# A nanobody at the tyrosine strand of a bacterial thymidylate synthase

A tyrosine on a β-strand marks this site, offering a binder an aromatic ring to lean against and a backbone to pair with. It belongs to the target, a bacterial thymidylate synthase, possibly shown here as a single domain. The binder is a nanobody, and both chains are numbered sequentially, without an antibody numbering scheme. All structures and binding effects described here are predictions, not measurements.

Target sequence: MTRRSIPDSAMLEADGEVLATHFAEEVVVLNLRDGVYYGLEDVGARIWHLLQQPISIVGLRDALVADYDVEPTRCERDVRVLVGELAAKGLIKVREDA

Starting nanobody: QVQLVESGGGSVQAGGSLRLSCAASGQTLSNYIIGWFRQAPGKEREGVAALVWYNGQTYYADSVKGRFTVSLDNAKNTVYLQMNSLKPEDTALYYCAAGDRRRREGSFNDPDAYWGQGTQVTVSA

In silico complex, binder last:
Amino acid sequence: MTRRSIPDSAMLEADGEVLATHFAEEVVVLNLRDGVYYGLEDVGARIWHLLQQPISIVGLRDALVADYDVEPTRCERDVRVLVGELAAKGLIKVREDA
Amino acid sequence: QVQLVESGGGSVQAGGSLRLSCAASGQTLSNYIIGWFRQAPGKEREGVAALVWYNGQTYYADSVKGRFTVSLDNAKNTVYLQMNSLKPEDTALYYCAAGDRRRREGSFNDPDAYWGQGTQVTVSA
């Protein structure tokens, strides 16, 4: 089982071997090694953009709250769900030691 | 409702080129990502390139970047894989596959993905 809770302090970054393109506020993230892909729209596409450099779950939440008029606790929960799915699909790296 | 037929495989010496074809038939092909996969004997199948049908965006594995090019001929409903500077390690059975792009999350291994029968590429030293 590859799914687990991600610590608040863990640094997250899109996997360098994962490929993505942007088109009309839509991102298809594709792991060619495993043949797994993930479609992201709107806020999800923004999260993927933020993941192009190391960032924490708290950092993602704060950026999204600043960009969108959303409740921070709900935002963090939704971010954790998406990030957890991306990690389970092997689309991001999780660095707990950094 | 999508059928895929690969062709263009064969034997070539290292440094040579081959062009594989993936002829697709079916409705709403624009809903699909077309991926090229390969499997060498004793190894797991791996993706090498992909193309999103409706917008033409392409993806490449690091091992083939600069050597392989994927392209689409909409008039013929055919996706091509141009393979240049071939190496013995490119020897494999090559498949094309179609995955539904509209899904939030998906895999070319999902039951609704379509696969061709494969075409053999052999690169001799």

Initially, the binder's CDR3 loop forms backbone hydrogen bonds with target Gly35, Tyr37 and Gly39, while CDR2 lies over the target stretch from Leu19 to Phe23. Each trial modifies the best design so far and is compared with it.

## The two sides of the site

The first trial puts glutamate in place of Ile33 and asparagine in place of Gly106, and the variant ranks lower. Previously, Ile33 rests against target Tyr37 and Gly106 bonds to its backbone. The variant cannot be placed reliably on the target, so its contacts are unknown. A charge beside the ring or crowding at the strand could be responsible, and the starting design stays.

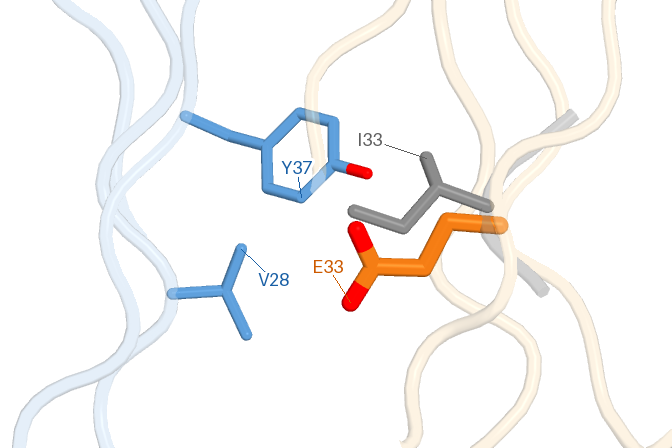
Glutamate in place of Ile33, overlaid on the earlier pose near target Val28 and Tyr37, with the old side chain gray, the new one orange and target residues blue. Only one of the repeated predictions is pictured each time, with dashes for its possible hydrogen bonds; the text goes by what most predictions agree on, which may be fewer bonds.

With alanine in place of Tyr59 and leucine in place of Arg101, the nanobody is predicted to bind more tightly. Tyr59 spans target Leu19, Ala20, Thr21 and Leu30 and hydrogen-bonds to Thr21 and the Val28 backbone, whereas alanine meets only Leu19. Leu101 gives up arginine's salt bridge to target Glu26, keeps Val28 and reaches Phe23, a nonpolar patch suited to leucine. The pose shifts, bringing binder Asn31 to Phe23 and binder Val52 to Thr21. The new fit may outweigh the lost polar bonds, though neither substitution can take sole credit. Both are carried forward.

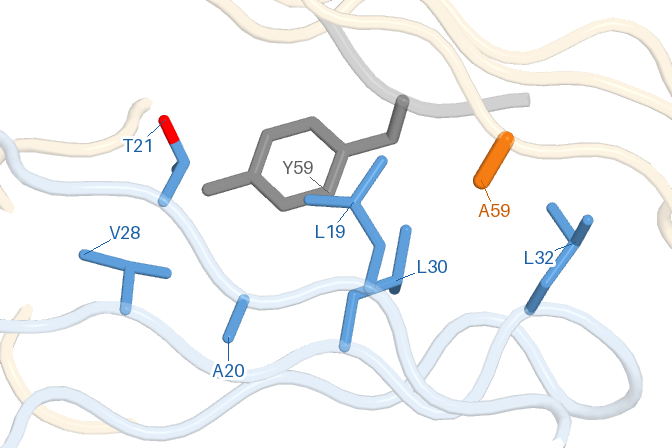
Alanine in place of Tyr59, with target Leu19, Ala20, Thr21, Val28, Leu30 and Leu32.

Aspartate in place of Ser30 leaves the ranking essentially unchanged. Both residues only graze target Phe23, so the added charge probably has little to act on. A salt bridge between binder Arg104 and target Glu41 disappears without evident cost. Serine stays.

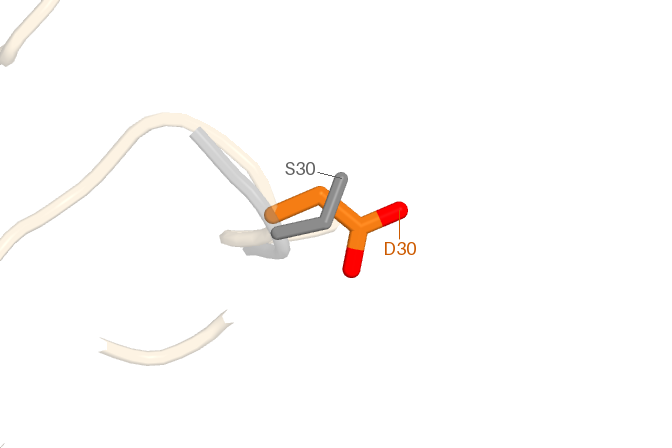
Aspartate in place of Ser30, with no target residue close enough to be drawn.

## CDR3 among the aromatic rings

Methionine in place of Gly99, together with serine in place of Glu105, performs about the same in silico. Methionine reaches target Tyr37, which glycine hardly meets. Serine, however, surrenders glutamate's contact with target Tyr38 and its salt bridge to Lys89, and binder Phe108 leaves Tyr37. Gains and losses may cancel, and neither substitution is kept.

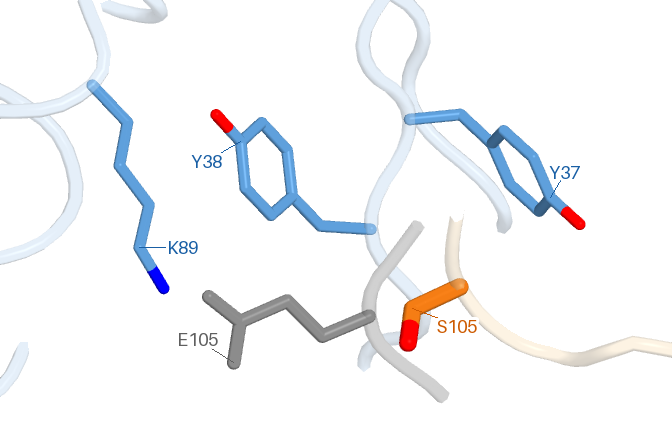
Serine in place of Glu105, with target Tyr37, Tyr38 and Lys89.

The next trial, isoleucine in place of Gly99 and valine in place of Leu101, also ranks about level. Isoleucine engages target Tyr37 while binder Phe108 loses it, and valine preserves leucine's contacts with target Phe23 and Val28. The nonpolar contacts seem largely to be redistributed, and the pair is set aside.

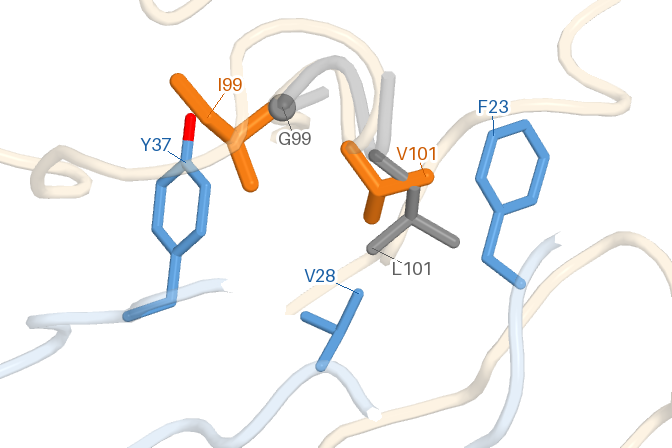
Valine in place of Leu101 and isoleucine in place of Gly99, with target Phe23, Val28 and Tyr37.

Isoleucine in place of Leu101 and glycine in place of Arg102 make no appreciable difference to predicted binding. Isoleucine still covers target Phe23 and Val28, while glycine all but loses arginine's contact with Phe23. The patch appears to accept several branched aliphatic shapes at position 101. Neither substitution is adopted.

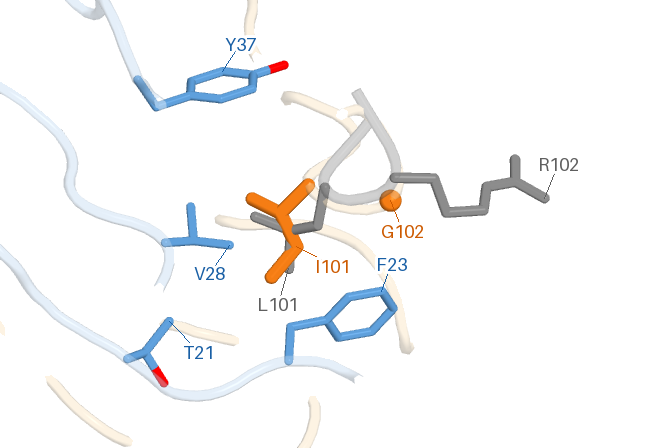
Isoleucine in place of Leu101 and glycine in place of Arg102, with target Thr21, Phe23, Val28 and Tyr37.

Valine in place of Gly99, on its own, outperforms the best design so far in silico. It sets a compact nonpolar group against target Tyr37, where glycine offers almost nothing. Binder Arg103 also reaches Tyr37 and Arg104 meets target Glu26, although Phe108 leaves the ring. Valine plausibly fills a small gap and steadies the loop, and it is carried forward.

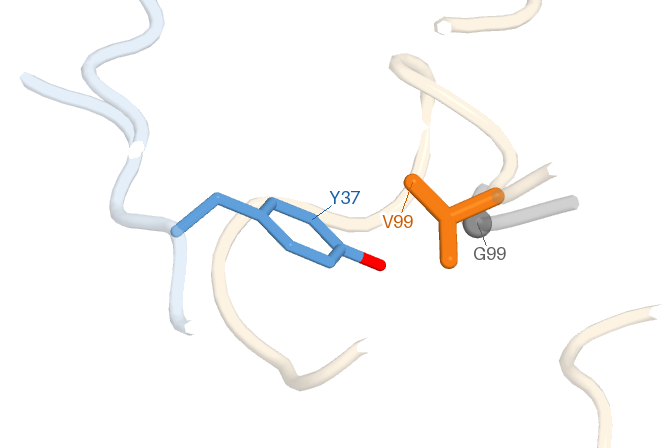
Valine in place of Gly99, beside target Tyr37.

With methionine in place of Leu101 and phenylalanine in place of Gly106, predicted binding is weaker. Methionine retains target Phe23 but loses Val28. Phenylalanine keeps the backbone bond to target Tyr37 and adds side-chain contact, yet binder Arg103 and Arg104 lose their new contacts. Poorer coverage of the patch or a displaced loop could explain the decline, and both substitutions are dropped.

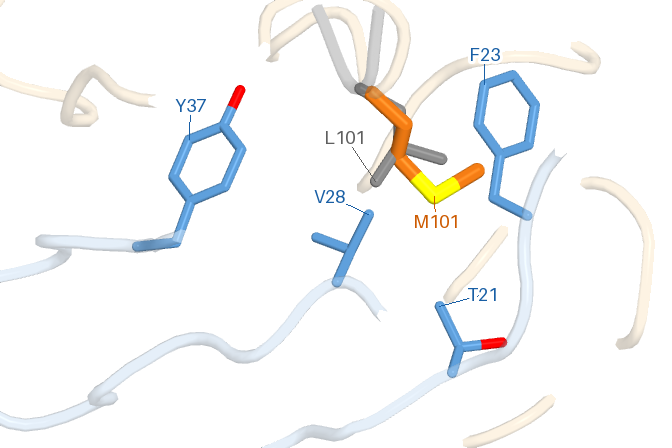
Methionine in place of Leu101, with target Thr21, Phe23, Val28 and Tyr37.

## CDR2 and the target's threonine

Glutamate in place of Gln57, combined with tyrosine in place of Asn109, ranks higher. Glutamate keeps glutamine's contact and hydrogen bond with target Thr21, whose hydroxyl suits a carboxylate, but loses the bond to the Ala20 backbone. Position 109 only brushes target Asp34 in either form. The local contacts do not explain the gain, which may arise elsewhere: binder Ile33 meets target Leu19, Leu101 reaches Thr21, and Lys65 bonds to the backbone of target Gly16. Both substitutions are carried forward.

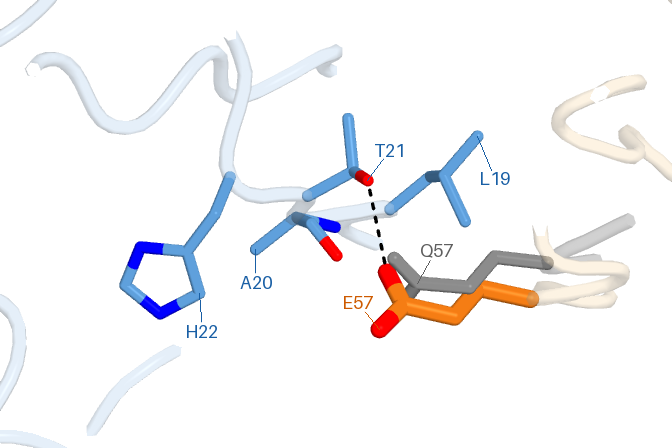
Glutamate in place of Gln57, with target Leu19, Ala20, Thr21 and His22.

## CDR3 along the strand

Methionine in place of Val99 is predicted to bind much more weakly. It still touches target Tyr37, but binder Leu101 loses target Thr21 and Lys65 loses its bond to Gly16. The longer, more flexible side chain probably disturbs the seating of the loop, so reaching the ring appears insufficient in itself. Valine stays.

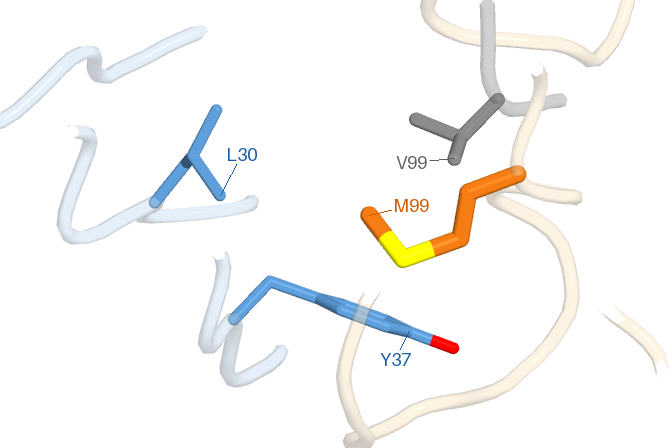
Methionine in place of Val99, with target Leu30 and Tyr37.

Serine in place of Arg102 ranks about the same. Both contact target Phe23, and binder Ile33 slips off target Leu19 with little consequence. As the earlier glycine variant also suggests, arginine's length and charge seem dispensable here. The best design so far is unchanged.

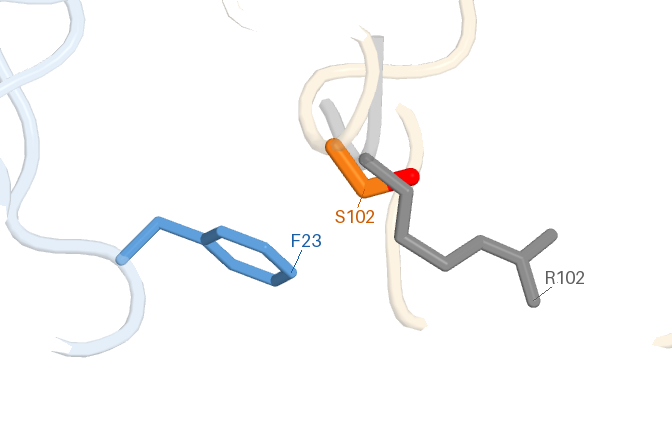
Serine in place of Arg102, beside target Phe23.

Leucine in place of Gly106 underperforms by a wide margin in silico. The backbone bond to target Tyr37 survives, and leucine adds contact with that residue. However, binder Arg104 loses both target Glu26 and its backbone bond to Gly39, while Leu101 leaves Thr21. Glycine probably lets the loop lie close along the strand in a way that a bulky residue cannot, and it is retained.

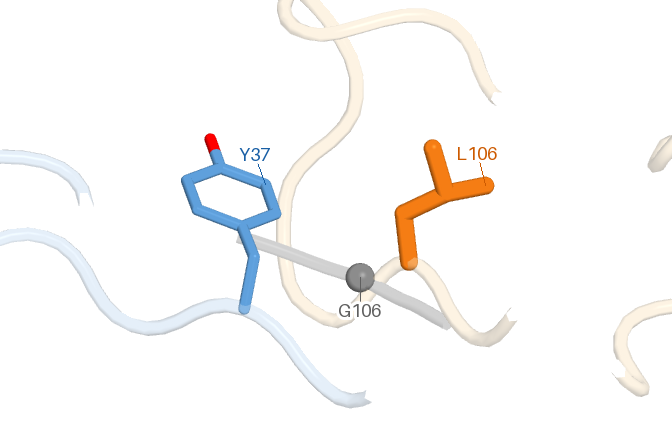
Leucine in place of Gly106, beside target Tyr37.

With leucine in place of Phe108, the design ranks far lower. Both residues touch target Gly35 and bond to its backbone, but only phenylalanine reaches Leu30. Binder Val99 picks up Leu30, yet binder Tyr54 loses target Phe23 and Glu57 no longer lies against Thr21. The broad ring may support the whole pose by spanning the flat surface beside the glycine. Phenylalanine stays.

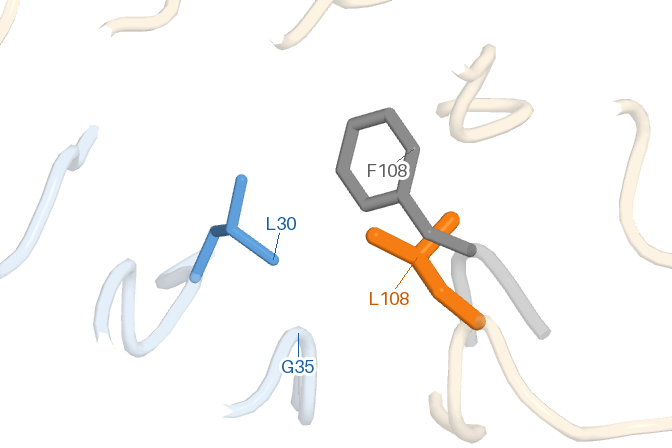
Leucine in place of Phe108, with target Leu30 and Gly35.

Asparagine in place of Asp100 and isoleucine in place of Gly106 give much weaker predicted binding. The backbone of Asp100 hydrogen-bonds to target Tyr37, whereas asparagine makes no lasting contact. Isoleucine keeps the backbone pairing at 106 and presses against Tyr37, but binder Val99 loses the ring, Leu101 loses Thr21 and Arg104 loses Glu26. This resembles the effect of leucine at 106, so asparagine's share is unclear. Both are discarded.

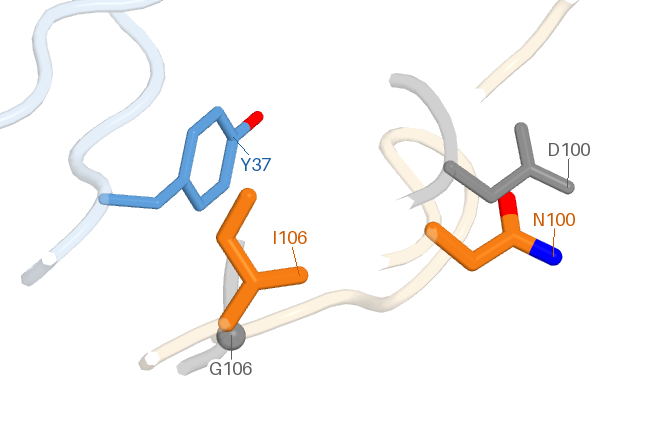
Isoleucine in place of Gly106 and asparagine in place of Asp100, beside target Tyr37.

Glycine in place of Val99, paired with threonine in place of Glu105, ranks far lower. Threonine maintains glutamate's contact with target Tyr38, but glycine nearly abandons Tyr37, and binder Leu101 again leaves Thr21. Given valine's earlier benefit, its removal is a likely cause, though threonine may contribute. Neither is kept.

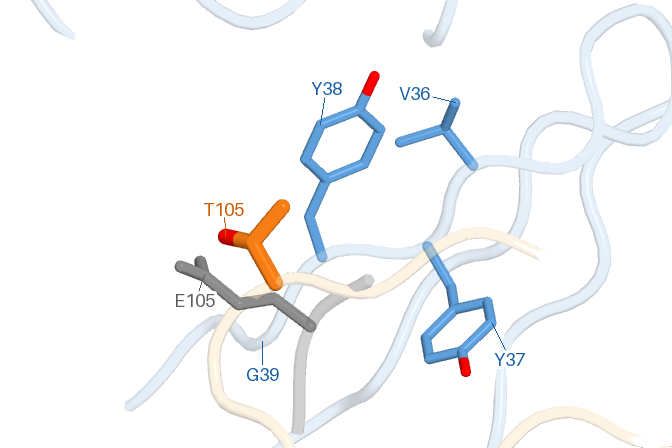
Threonine in place of Glu105, with target Val36, Tyr37, Tyr38 and Gly39.

## The rim of the interface

Tyrosine in place of Thr58 and asparagine in place of Tyr109 leave predicted binding about level. Before and after, position 58 only skims target Leu19 and position 109 only skims Asp34, while binder Ser107 regains target Val36. Undoing Tyr109 at no apparent cost hints that Glu57 underlies their joint gain, although no variant isolates it. The pair is not adopted.

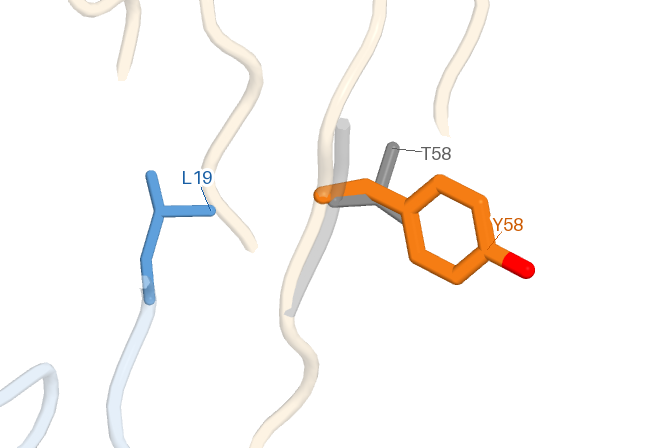
Tyrosine in place of Thr58, near target Leu19.

## The interface as a whole

The best design overall carries Glu57, Ala59, Val99, Leu101 and Tyr109. It ranks far higher than the starting nanobody, and its interface is predicted with confidence.

Final nanobody: QVQLVESGGGSVQAGGSLRLSCAASGQTLSNYIIGWFRQAPGKEREGVAALVWYNGETAYADSVKGRFTVSLDNAKNTVYLQMNSLKPEDTALYYCAAVDLRRREGSFYDPDAYWGQGTQVTVSA

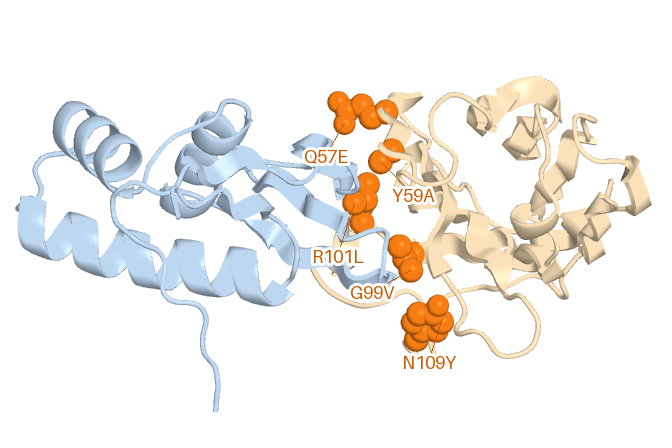
The whole final complex, with the target pale blue, the binder pale orange and side chains that differ from the start as orange spheres.

The predictions favor a CDR3 that pairs closely with the target strand, through backbone bonds from binder positions 104, 106 and 108 to target Gly39, Tyr37 and Gly35. They favor glycine at 106, compact valine at 99 against Tyr37, and phenylalanine at 108 over Leu30 and Gly35. A branched aliphatic residue at 101 suits target Phe23 and Val28. In CDR2, the favored combination has a small residue at 59 and glutamate at 57 bonding to target Thr21, though each is tested only with another substitution. Binder positions 30, 58, 102 and 109 appear tolerant.

The predictions argue against bulk at 106, methionine or glycine at 99, and shrinking Phe108 to leucine. On this target, an added contact seems to help only when the rest of the loop stays seated.